A tyrosine stood on the strands of the binding site, offering a flat ring for nonpolar contact and a hydroxyl for hydrogen bonding. It belonged to a DUF2690 domain-containing protein from Amycolatopsis vastitatis, the target of a 93-residue helical minibinder.

Target sequence: MSHLNSGGDWSEAYVELRYSLKCHTAWARLSNAYGPDPGNFTGGYALIHRNSDLKQYRCDLVDAAENTSCYTAMVYDKDPITSSAYGFDHDWKLRHWVKAWTSPY

Starting binder: MRRMMDQVNFMIPNMFAMMLRLAERAAERDPEVVRIMREAQRNFRSSMERMARLEERVYRGGDRRAFREFMREGMRLMQSMMPTMMEFMRRLQ

In silico complex, binder last:
């Protein structure tokens, strides 16, 4: 899991690369995040990205709330396939965009 | 300085996400796209890490040289993504 940040300002929001060992699948989850502000149509989002063939899914934060989350659809990623997760959000308290990503796994 | 950096921090991830979507579709037609996008992904991550360190110096000390370097690196990254995205779109036609 990776907390979102910008310029050393760490957000409470974090992005995770989640796994199902039973299904051999991965997905991204963006948690503890801020939804879109009033008057801002673009909220934060997460991406799951399968590194072998570039398959990707996105989830968008749609609830205008200070503590919301989203998760993506799953990609099949049985070894040796790897995936990465990206998270992007506009933190209401820091008043700027923050970001993070996970290492391939 | 902060407002301009915030605009760059908004634009670049959105361009990267768009490039990923185009690459996904183009890769179905040409496996070479995977190699191209792997390189682009490395460049994106490396540039964003450098930009984050520059951004920190601006926020903590008002370092105007770091600000100019941040903006230069952001412009370079966006300029590098544009031809790659156009190439992916061409392959989809």
């Amino acid at each position: 899991m990776s907390h979102l940040n910008s310029g050393g300002d760490w957000s409470e929001a974090y992005v995770e690369l989640r796994y199902s060992l039973k299904c051999h699948t991965a997905w991204a989850r963006l948690s503890n995040a801020y939804g879109p502000d009033p008057g801002n149509f673009t909220g934060g989002y997460a991406l799951i990205h399968r590194n072998s063939d570039l398959k990707q899914y996105r989830c968008d934060l749609v609830d205008a709330a200070e503590n919301t989350s989203c998760y993506t659809a799953m990609v099949y990623d049985k070894d040796p396939i790897t995936s990465s997760a990206y998270g992007f959000d506009h933190d209401w308290k820091l008043r700027h965009w923050v970001k993070a990503w996970t290492s391939p796994y | 300085m902060r407002r301009m950096m915030d605009q760059v921090n908004f634009m670049i991830p959105n361009m990267f996400a768009m490039m990923l979507r185009l690459a996904e579709r183009a890769a179905e037609r040409d496996p070479e796209v995977v190699r191209i996008m792997r390189e682009a992904q490395r460049n994106f991550r490396s540039s964003m890490e450098r930009m984050a360190r520059l951004e920190e110096r601006v926020y903590r000390g008002g370092d105007r040289r770091a600000f100019r370097e941040f903006m230069r690196e952001g412009m370079r990254l966006m300029q590098s993504m544009m031809p790659t995205m156009m190439e992916f779109m061409r392959r989809l036609q």

The binder's first two helices lay across that residue, Tyr86, and its aromatic neighbors, reaching target Leu54 and Lys55 at one end and the Ser6–Gly7 loop at the other. Every structure here, and every gain, loss or lack of change, was estimated by computation rather than measured. Each mutant was compared with its parent, the best design up to that point.

## Mutant 1: E55K

Binder Glu55, in helix 2, hydrogen-bonded to target Ser6 and lay against Gly7. With E55K, predicted binding was sharply reduced. No reliable bound arrangement emerged. Lysine cannot accept a hydrogen bond as a carboxylate can, and its positive charge may have been unwelcome near target Lys99.

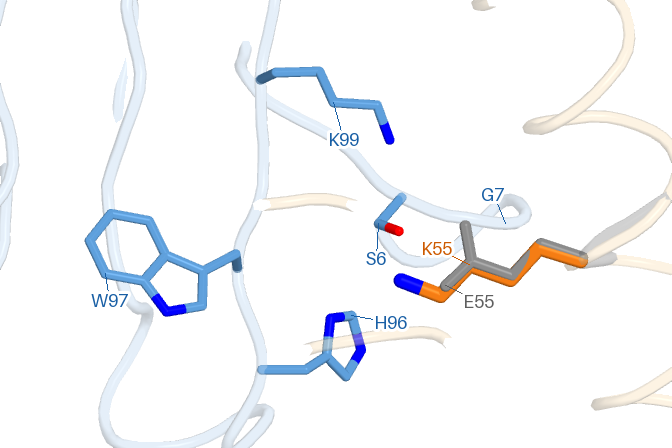
E55K laid onto the parent's pose near target Ser6, Gly7 and Lys99, with the old side chain gray, the new one orange and target residues blue. Throughout, dashed lines are the polar contacts of just the one model drawn; the text follows the consensus of the predictions, so the two can differ.

## Mutant 2: N9S and F10V

Both substitutions fell in helix 1, where binder Asn9 grazed target Ser6, Trp97 and Lys99, and Phe10 rested on Trp97. The mutant was predicted to bind far worse, and its placement became uncertain. Valine probably could not cover the indole as a phenyl ring had, although N9S may have contributed.

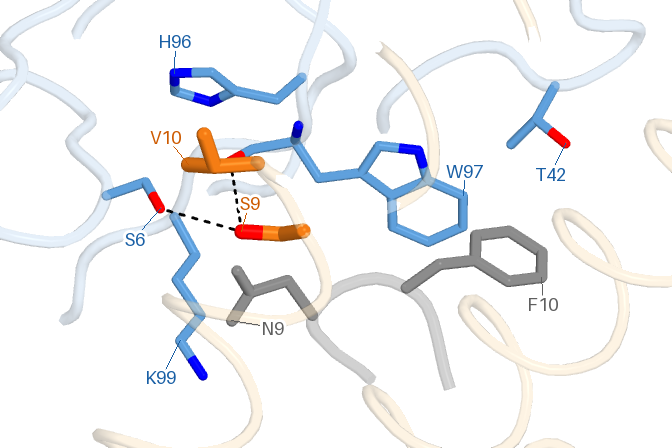
N9S and F10V near target Ser6, Trp97 and Lys99.

## Mutant 3: N14K and R45S

Binder Asn14, in helix 1, hydrogen-bonded to target Tyr45, while Arg45, in helix 2, leaned on target Trp101. Replacing both was expected to hurt badly, and no dependable pose was found. Lysine may have been a poor partner for the tyrosine, or serine too short to reach the tryptophan.

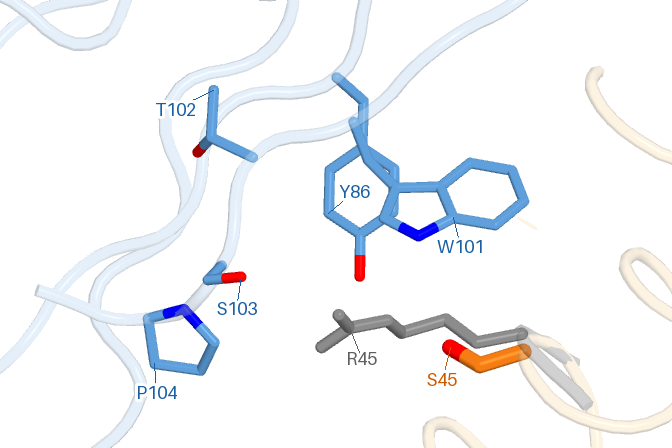
R45S laid onto the parent's pose near target Tyr86 and Trp101.

## Mutant 4: E24Q and V34G

Binder Glu24, in helix 1, formed a salt bridge with target Lys55 and contacted Leu54 and Gln56. Val34, in helix 2, met target Asp53 and Leu54. The modelled interface deteriorated severely, leaving the binder without a well-defined position. Either substitution could have been responsible, since glutamine removed the charge and glycine, which also tends to loosen helices, removed a nonpolar side chain.

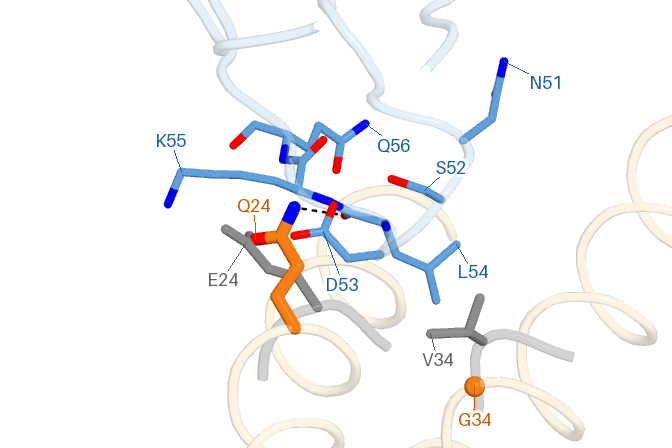
E24Q and V34G beside target Asp53, Leu54 and Lys55.

## Mutant 5: E24M and V33Q

Methionine replaced binder Glu24, the partner of target Lys55, and glutamine replaced Val33, a helix 2 residue that only brushed target Leu54. Predicted binding was reduced. The complex could not be modelled with confidence. Loss of the salt bridge was a plausible cause, though V33Q was not tested separately.

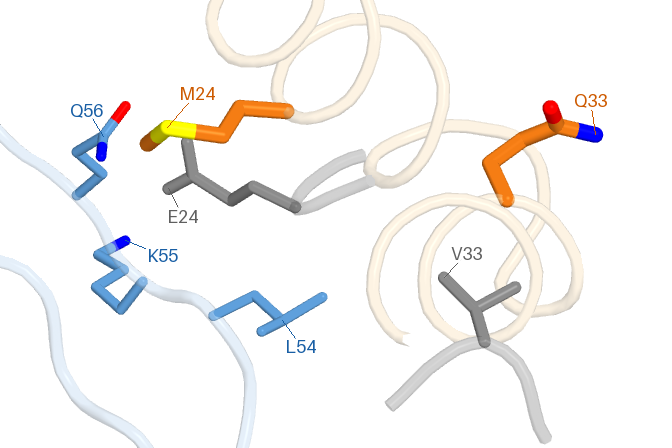
E24M and V33Q near target Leu54, Lys55 and Gln56.

## Mutant 6: R60F

Binder Arg60, in helix 2, made only glancing contact with target Gly8. R60F was predicted to bind much worse and gave no trustworthy pose. So marginal a contact did not explain so large an effect.

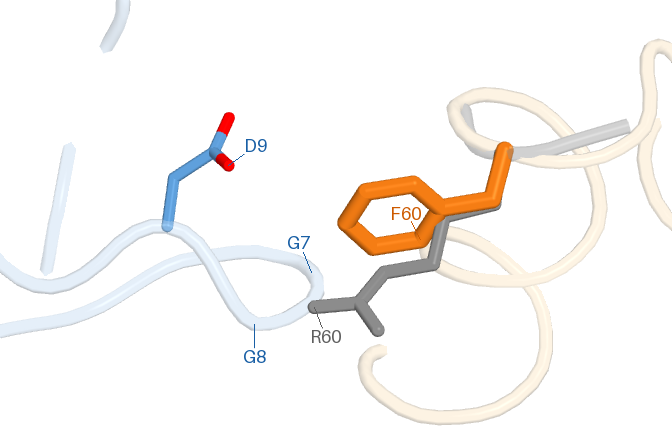
R60F laid onto the parent's pose beside target Gly7, Gly8 and Asp9.

## Mutant 7: M37A and R45Q

In helix 2, binder Met37 lay against target Leu54, and Arg45 against Trp101. Shortening both improved predicted binding, and this mutant became the parent.

Ala37 still reached the leucine, while Gln45 kept the tryptophan contact and added a hydrogen bond to target Tyr86. Binder Phe44 settled against target Phe88 and Trp101, although Gln41 lost its hydrogen bond to target His49. Unlike the serine tried earlier, glutamine may have been long enough to serve both aromatic residues, but the credit could not be divided between the substitutions.

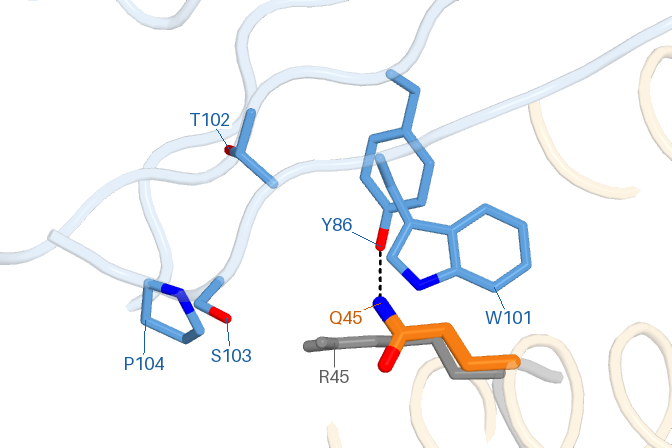
R45Q near target Tyr86 and Trp101.

## Mutant 8: A17V

Binder Ala17, in helix 1, sat at the fringe of target Tyr45, Leu47, Gln56 and Arg58 in the new parent. The modelled interface improved with A17V, which was carried forward. Valine made firm contact with target Leu47, while the backbone of binder Pro13 lost a hydrogen bond to target Tyr45. The extra methyl groups probably filled space that alanine had left empty.

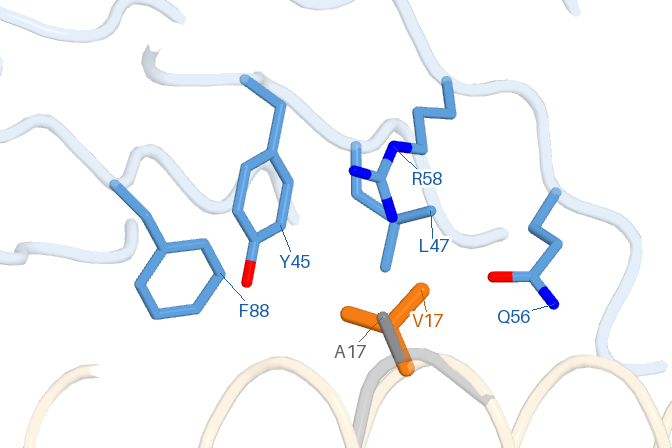
A17V among target Tyr45, Leu47, Gln56 and Arg58.

## Mutant 9: E32D and R42Q

Neither binder Glu32 nor Arg42, both in helix 2, had a lasting contact with the target. Predicted binding was essentially unchanged, and the parent was retained. The new side chains also stayed clear of the target, which probably explained the tolerance.

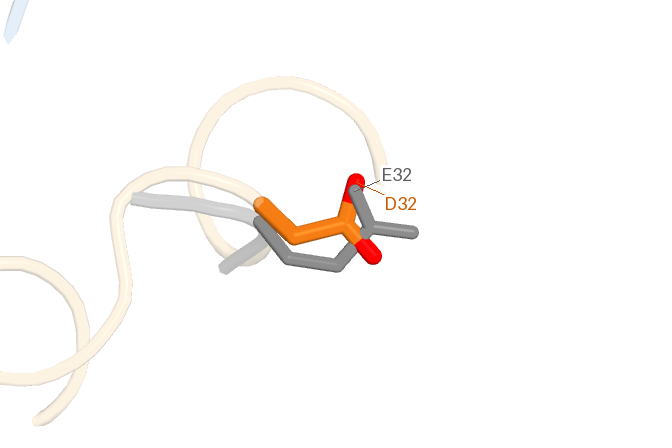
E32D, with no target residue close enough to be drawn.

## Mutant 10: E24A and F44I

Binder Glu24 paired with target Lys55, and Phe44, in helix 2, contacted target Phe88 and Trp101. This mutant was predicted to bind far worse. Ala24 kept only its contact with target Leu54, and Ile44 made no consistent contact. New hydrogen bonds from binder Asn9 to target Ser6 and Lys99 apparently could not offset the combined loss of an ion pair and aromatic packing.

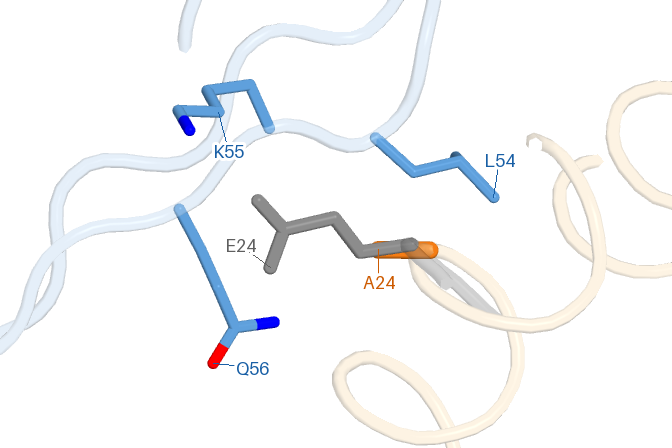
E24A beside target Leu54, Lys55 and Gln56.

## Mutant 11: N9M and Q41W

Binder Asn9 lay at the edge of the interface near target Lys99, while Gln41, in helix 2, hydrogen-bonded to target Tyr86. The substitutions were expected to hurt considerably.

Met9 reached the lysine, and Trp41 both bonded to and rested against the tyrosine. However, binder Phe16 lost target Tyr86, and Phe44 lost Trp101. The bulky indole may have displaced its neighbors, though the methionine could also have shifted the fit.

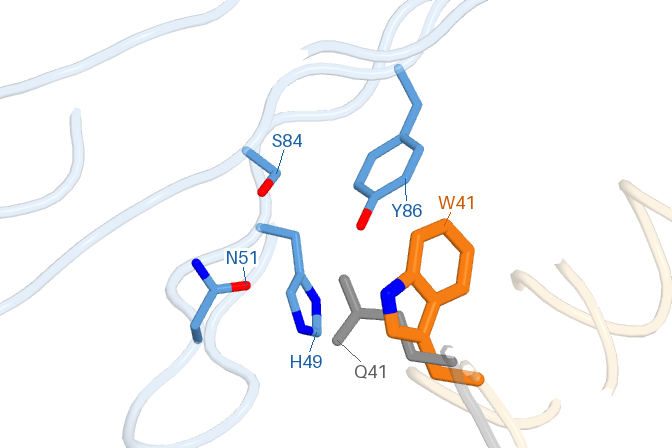
Q41W near target His49, Ser84 and Tyr86.

## Mutant 12: F16Q and E56S

Binder Phe16, in helix 1, rested on target Tyr86, and Glu56, in helix 2, lay along target Gly7 and Gly8. Predicted binding fell steeply. Gln16 merely skimmed target Trp101, Ser56 scarcely reached Gly7, and binder Gln41 and Gln45 both lost their hydrogen bonds to Tyr86. The phenyl ring may have helped organize the contacts around that tyrosine, but its role was not isolated.

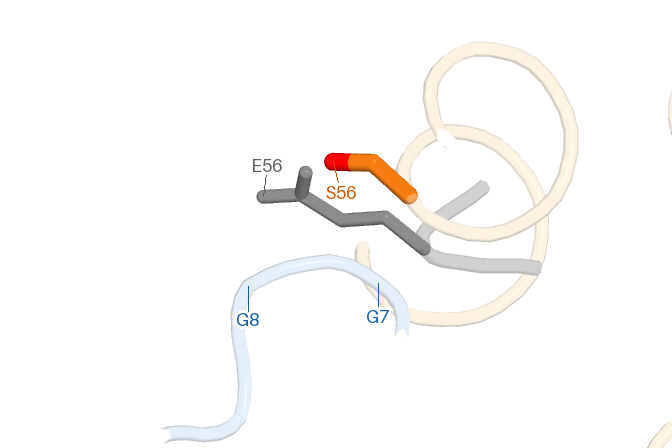
E56S beside target Gly7 and Gly8.

## Mutant 13: Q41I and M48E

These helix 2 substitutions replaced binder Gln41, bonded to target Tyr86, and Met48, which spanned target Lys99 and Trp101. The modelled interface deteriorated.

Ile41 could not hydrogen-bond through its side chain and only grazed target His49. Glu48 touched the lysine without forming a salt bridge and left the tryptophan. Binder Phe16 and Gln45 also lost Tyr86. Polarity seemed misplaced at both positions, with a greasy group near a hydroxyl and a charge near an indole.

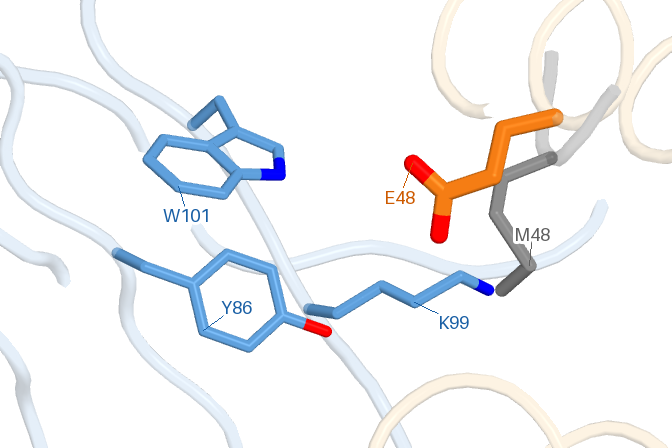
M48E near target Tyr86, Lys99 and Trp101.

## Mutant 14: V17A and E55D

Binder Val17, which contacted target Leu47, reverted to alanine, and Glu55, bonded to target Ser6, was shortened by one methylene. The mutant was predicted to bind much worse, with no credible bound arrangement. Apart from E55D, it matched mutant 7, which had held a defined pose, so the aspartate was implicated. Negative charge alone seemed insufficient without glutamate's reach.

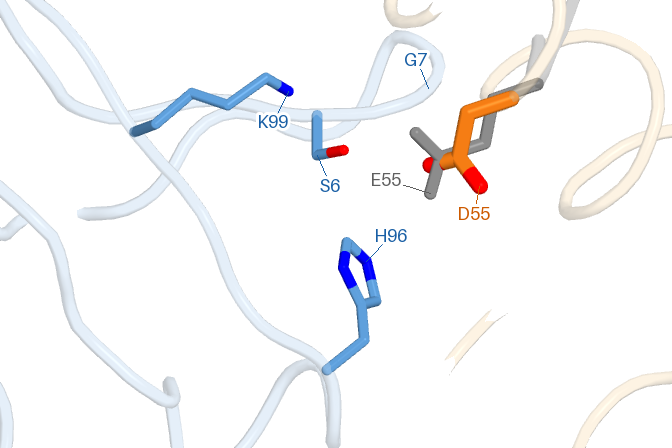
E55D laid onto the parent's pose near target Ser6, Gly7 and Lys99.

## Mutant 15: E24Y and M48S

Tyrosine replaced binder Glu24 opposite target Lys55, and serine replaced Met48 over target Lys99 and Trp101. Predicted binding was greatly reduced.

Tyr24 spread across target Asp53, Leu54 and Lys55 without an ion pair, while Ser48 fell out of contact. Binder Arg21 also approached the like charge of target Arg58. Every replacement of Glu24 or Met48 had accompanied a predicted loss, suggesting that charge mattered at the former and nonpolar length at the latter, although each came with a second substitution.

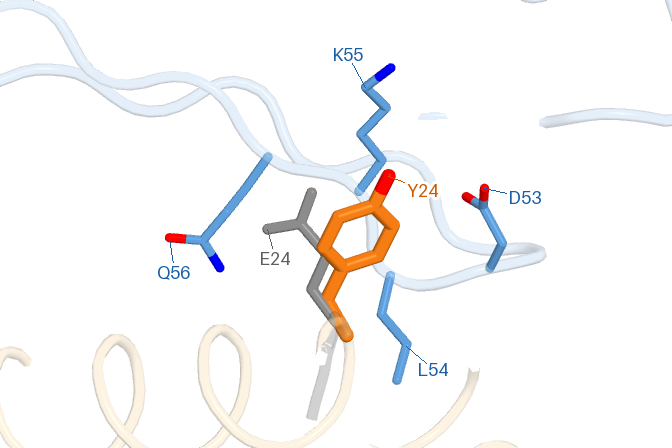
E24Y beside target Asp53, Leu54 and Lys55.

## Mutant 16: V34I and E55M

Binder Val34 touched target Leu54, and Glu55 engaged the target's Ser6–Gly7 loop. Changing both was expected to hurt severely, and the binder's position was left unresolved. V34I was chemically mild but could not be excluded as a cause. Taken with the lysine and aspartate mutants, the methionine suggested that position 55 needed length and a carboxylate together.

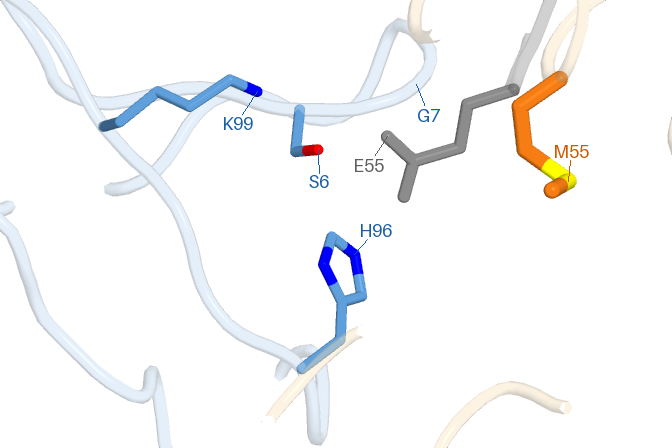
E55M laid onto the parent's pose near target Ser6, Gly7 and Lys99.

## Mutant 17: P13F and A52N

Binder Pro13, in helix 1, contacted target Phe88, while Ala52, in helix 2, hardly reached target Gly7 and Lys99. The mutant was predicted to bind better and became the parent.

Phe13 lay against target Tyr45, Tyr86, Phe88 and Lys99. Asn52 touched target Ser6 and hydrogen-bonded to Asn5, Lys99 and the Gly7 backbone. Binder Val17 moved from target Leu47 to Tyr45, and Glu55 gave up its bond to Ser6. Each substitution appeared to suit its surroundings, a ring among aromatics and an amide beside a polar loop, and removing proline may have steadied the helix. Their separate contributions remained unknown.

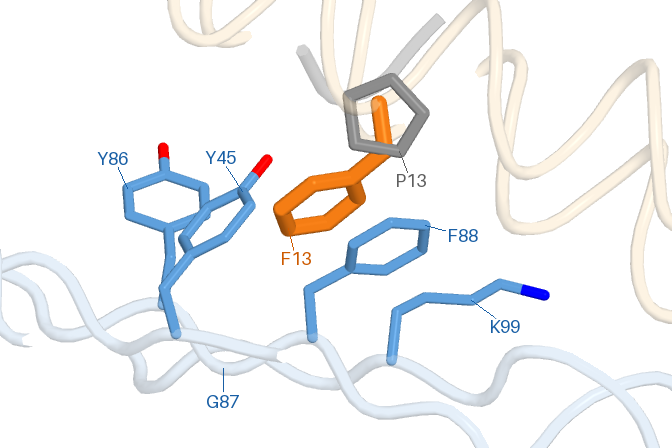
P13F among target Tyr45, Tyr86, Phe88 and Lys99.

## Mutant 18: R21M and E49D

Binder Arg21, in helix 1, brushed target Gln56, and Glu49, in helix 2, brushed Trp101. Predicted binding stayed about the same, so the parent was kept. Both replacements remained peripheral, and the loss of a backbone hydrogen bond between binder Leu20 and target Gln56 apparently mattered little.

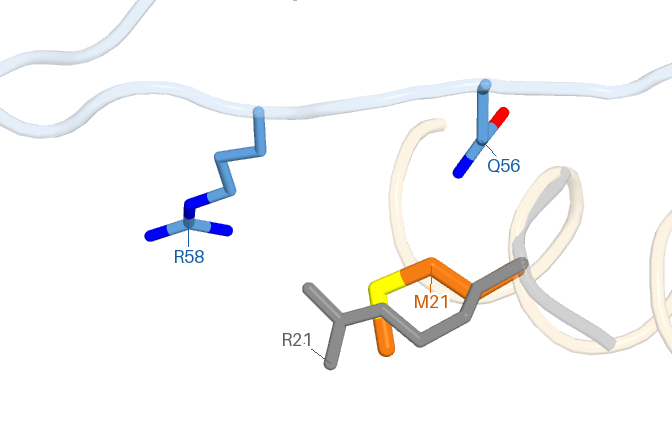
R21M near target Gln56 and Arg58.

## What the predictions favored

The best design was mutant 17, carrying P13F, A17V, M37A, R45Q and A52N. Its interface was modelled with confidence, and it was predicted to bind far better than the starting binder.

Final binder: MRRMMDQVNFMIFNMFVMMLRLAERAAERDPEVVRIAREAQRNFQSSMERMNRLEERVYRGGDRRAFREFMREGMRLMQSMMPTMMEFMRRLQ

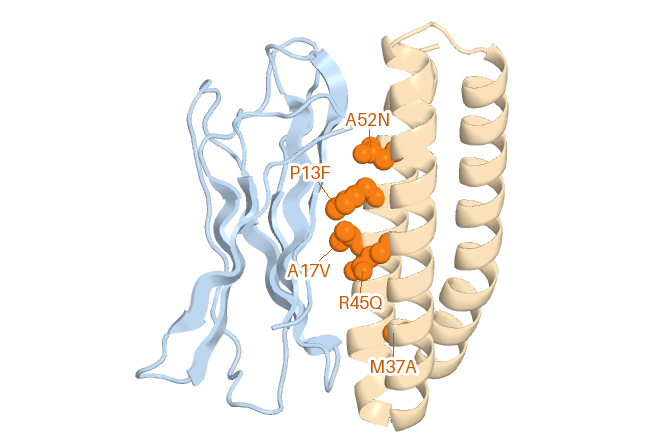
The final complex, with the target pale blue, the binder pale orange and side chains that differ from the start shown as orange spheres.

The predictions favored nonpolar cover for the target's aromatic strands: phenylalanines at binder positions 10, 13, 16 and 44, valine at 17, and methionine at 48 across target Lys99 and Trp101. Glutamines at binder positions 41 and 45 supplied hydrogen bonds to target Tyr86, Asn14 bonded to target Tyr45, and the small Val34 and Ala37 met target Leu54.

At the ends of the site, the models preferred polar side chains of the right length. Binder Glu24 paired with target Lys55, Asn52 engaged the target's Asn5–Gly7 loop, and Glu55 finished with a bond to the Gly7 backbone and a salt bridge to target Lys99.

They argued against replacing either glutamate, trimming the aromatic contacts, putting a bulky or nonpolar residue at binder position 41, shortening or charging position 48, or placing phenylalanine at 60. Only A17V, E55K, R60F and, indirectly, E55D were isolated, so the other preferences rested on paired substitutions.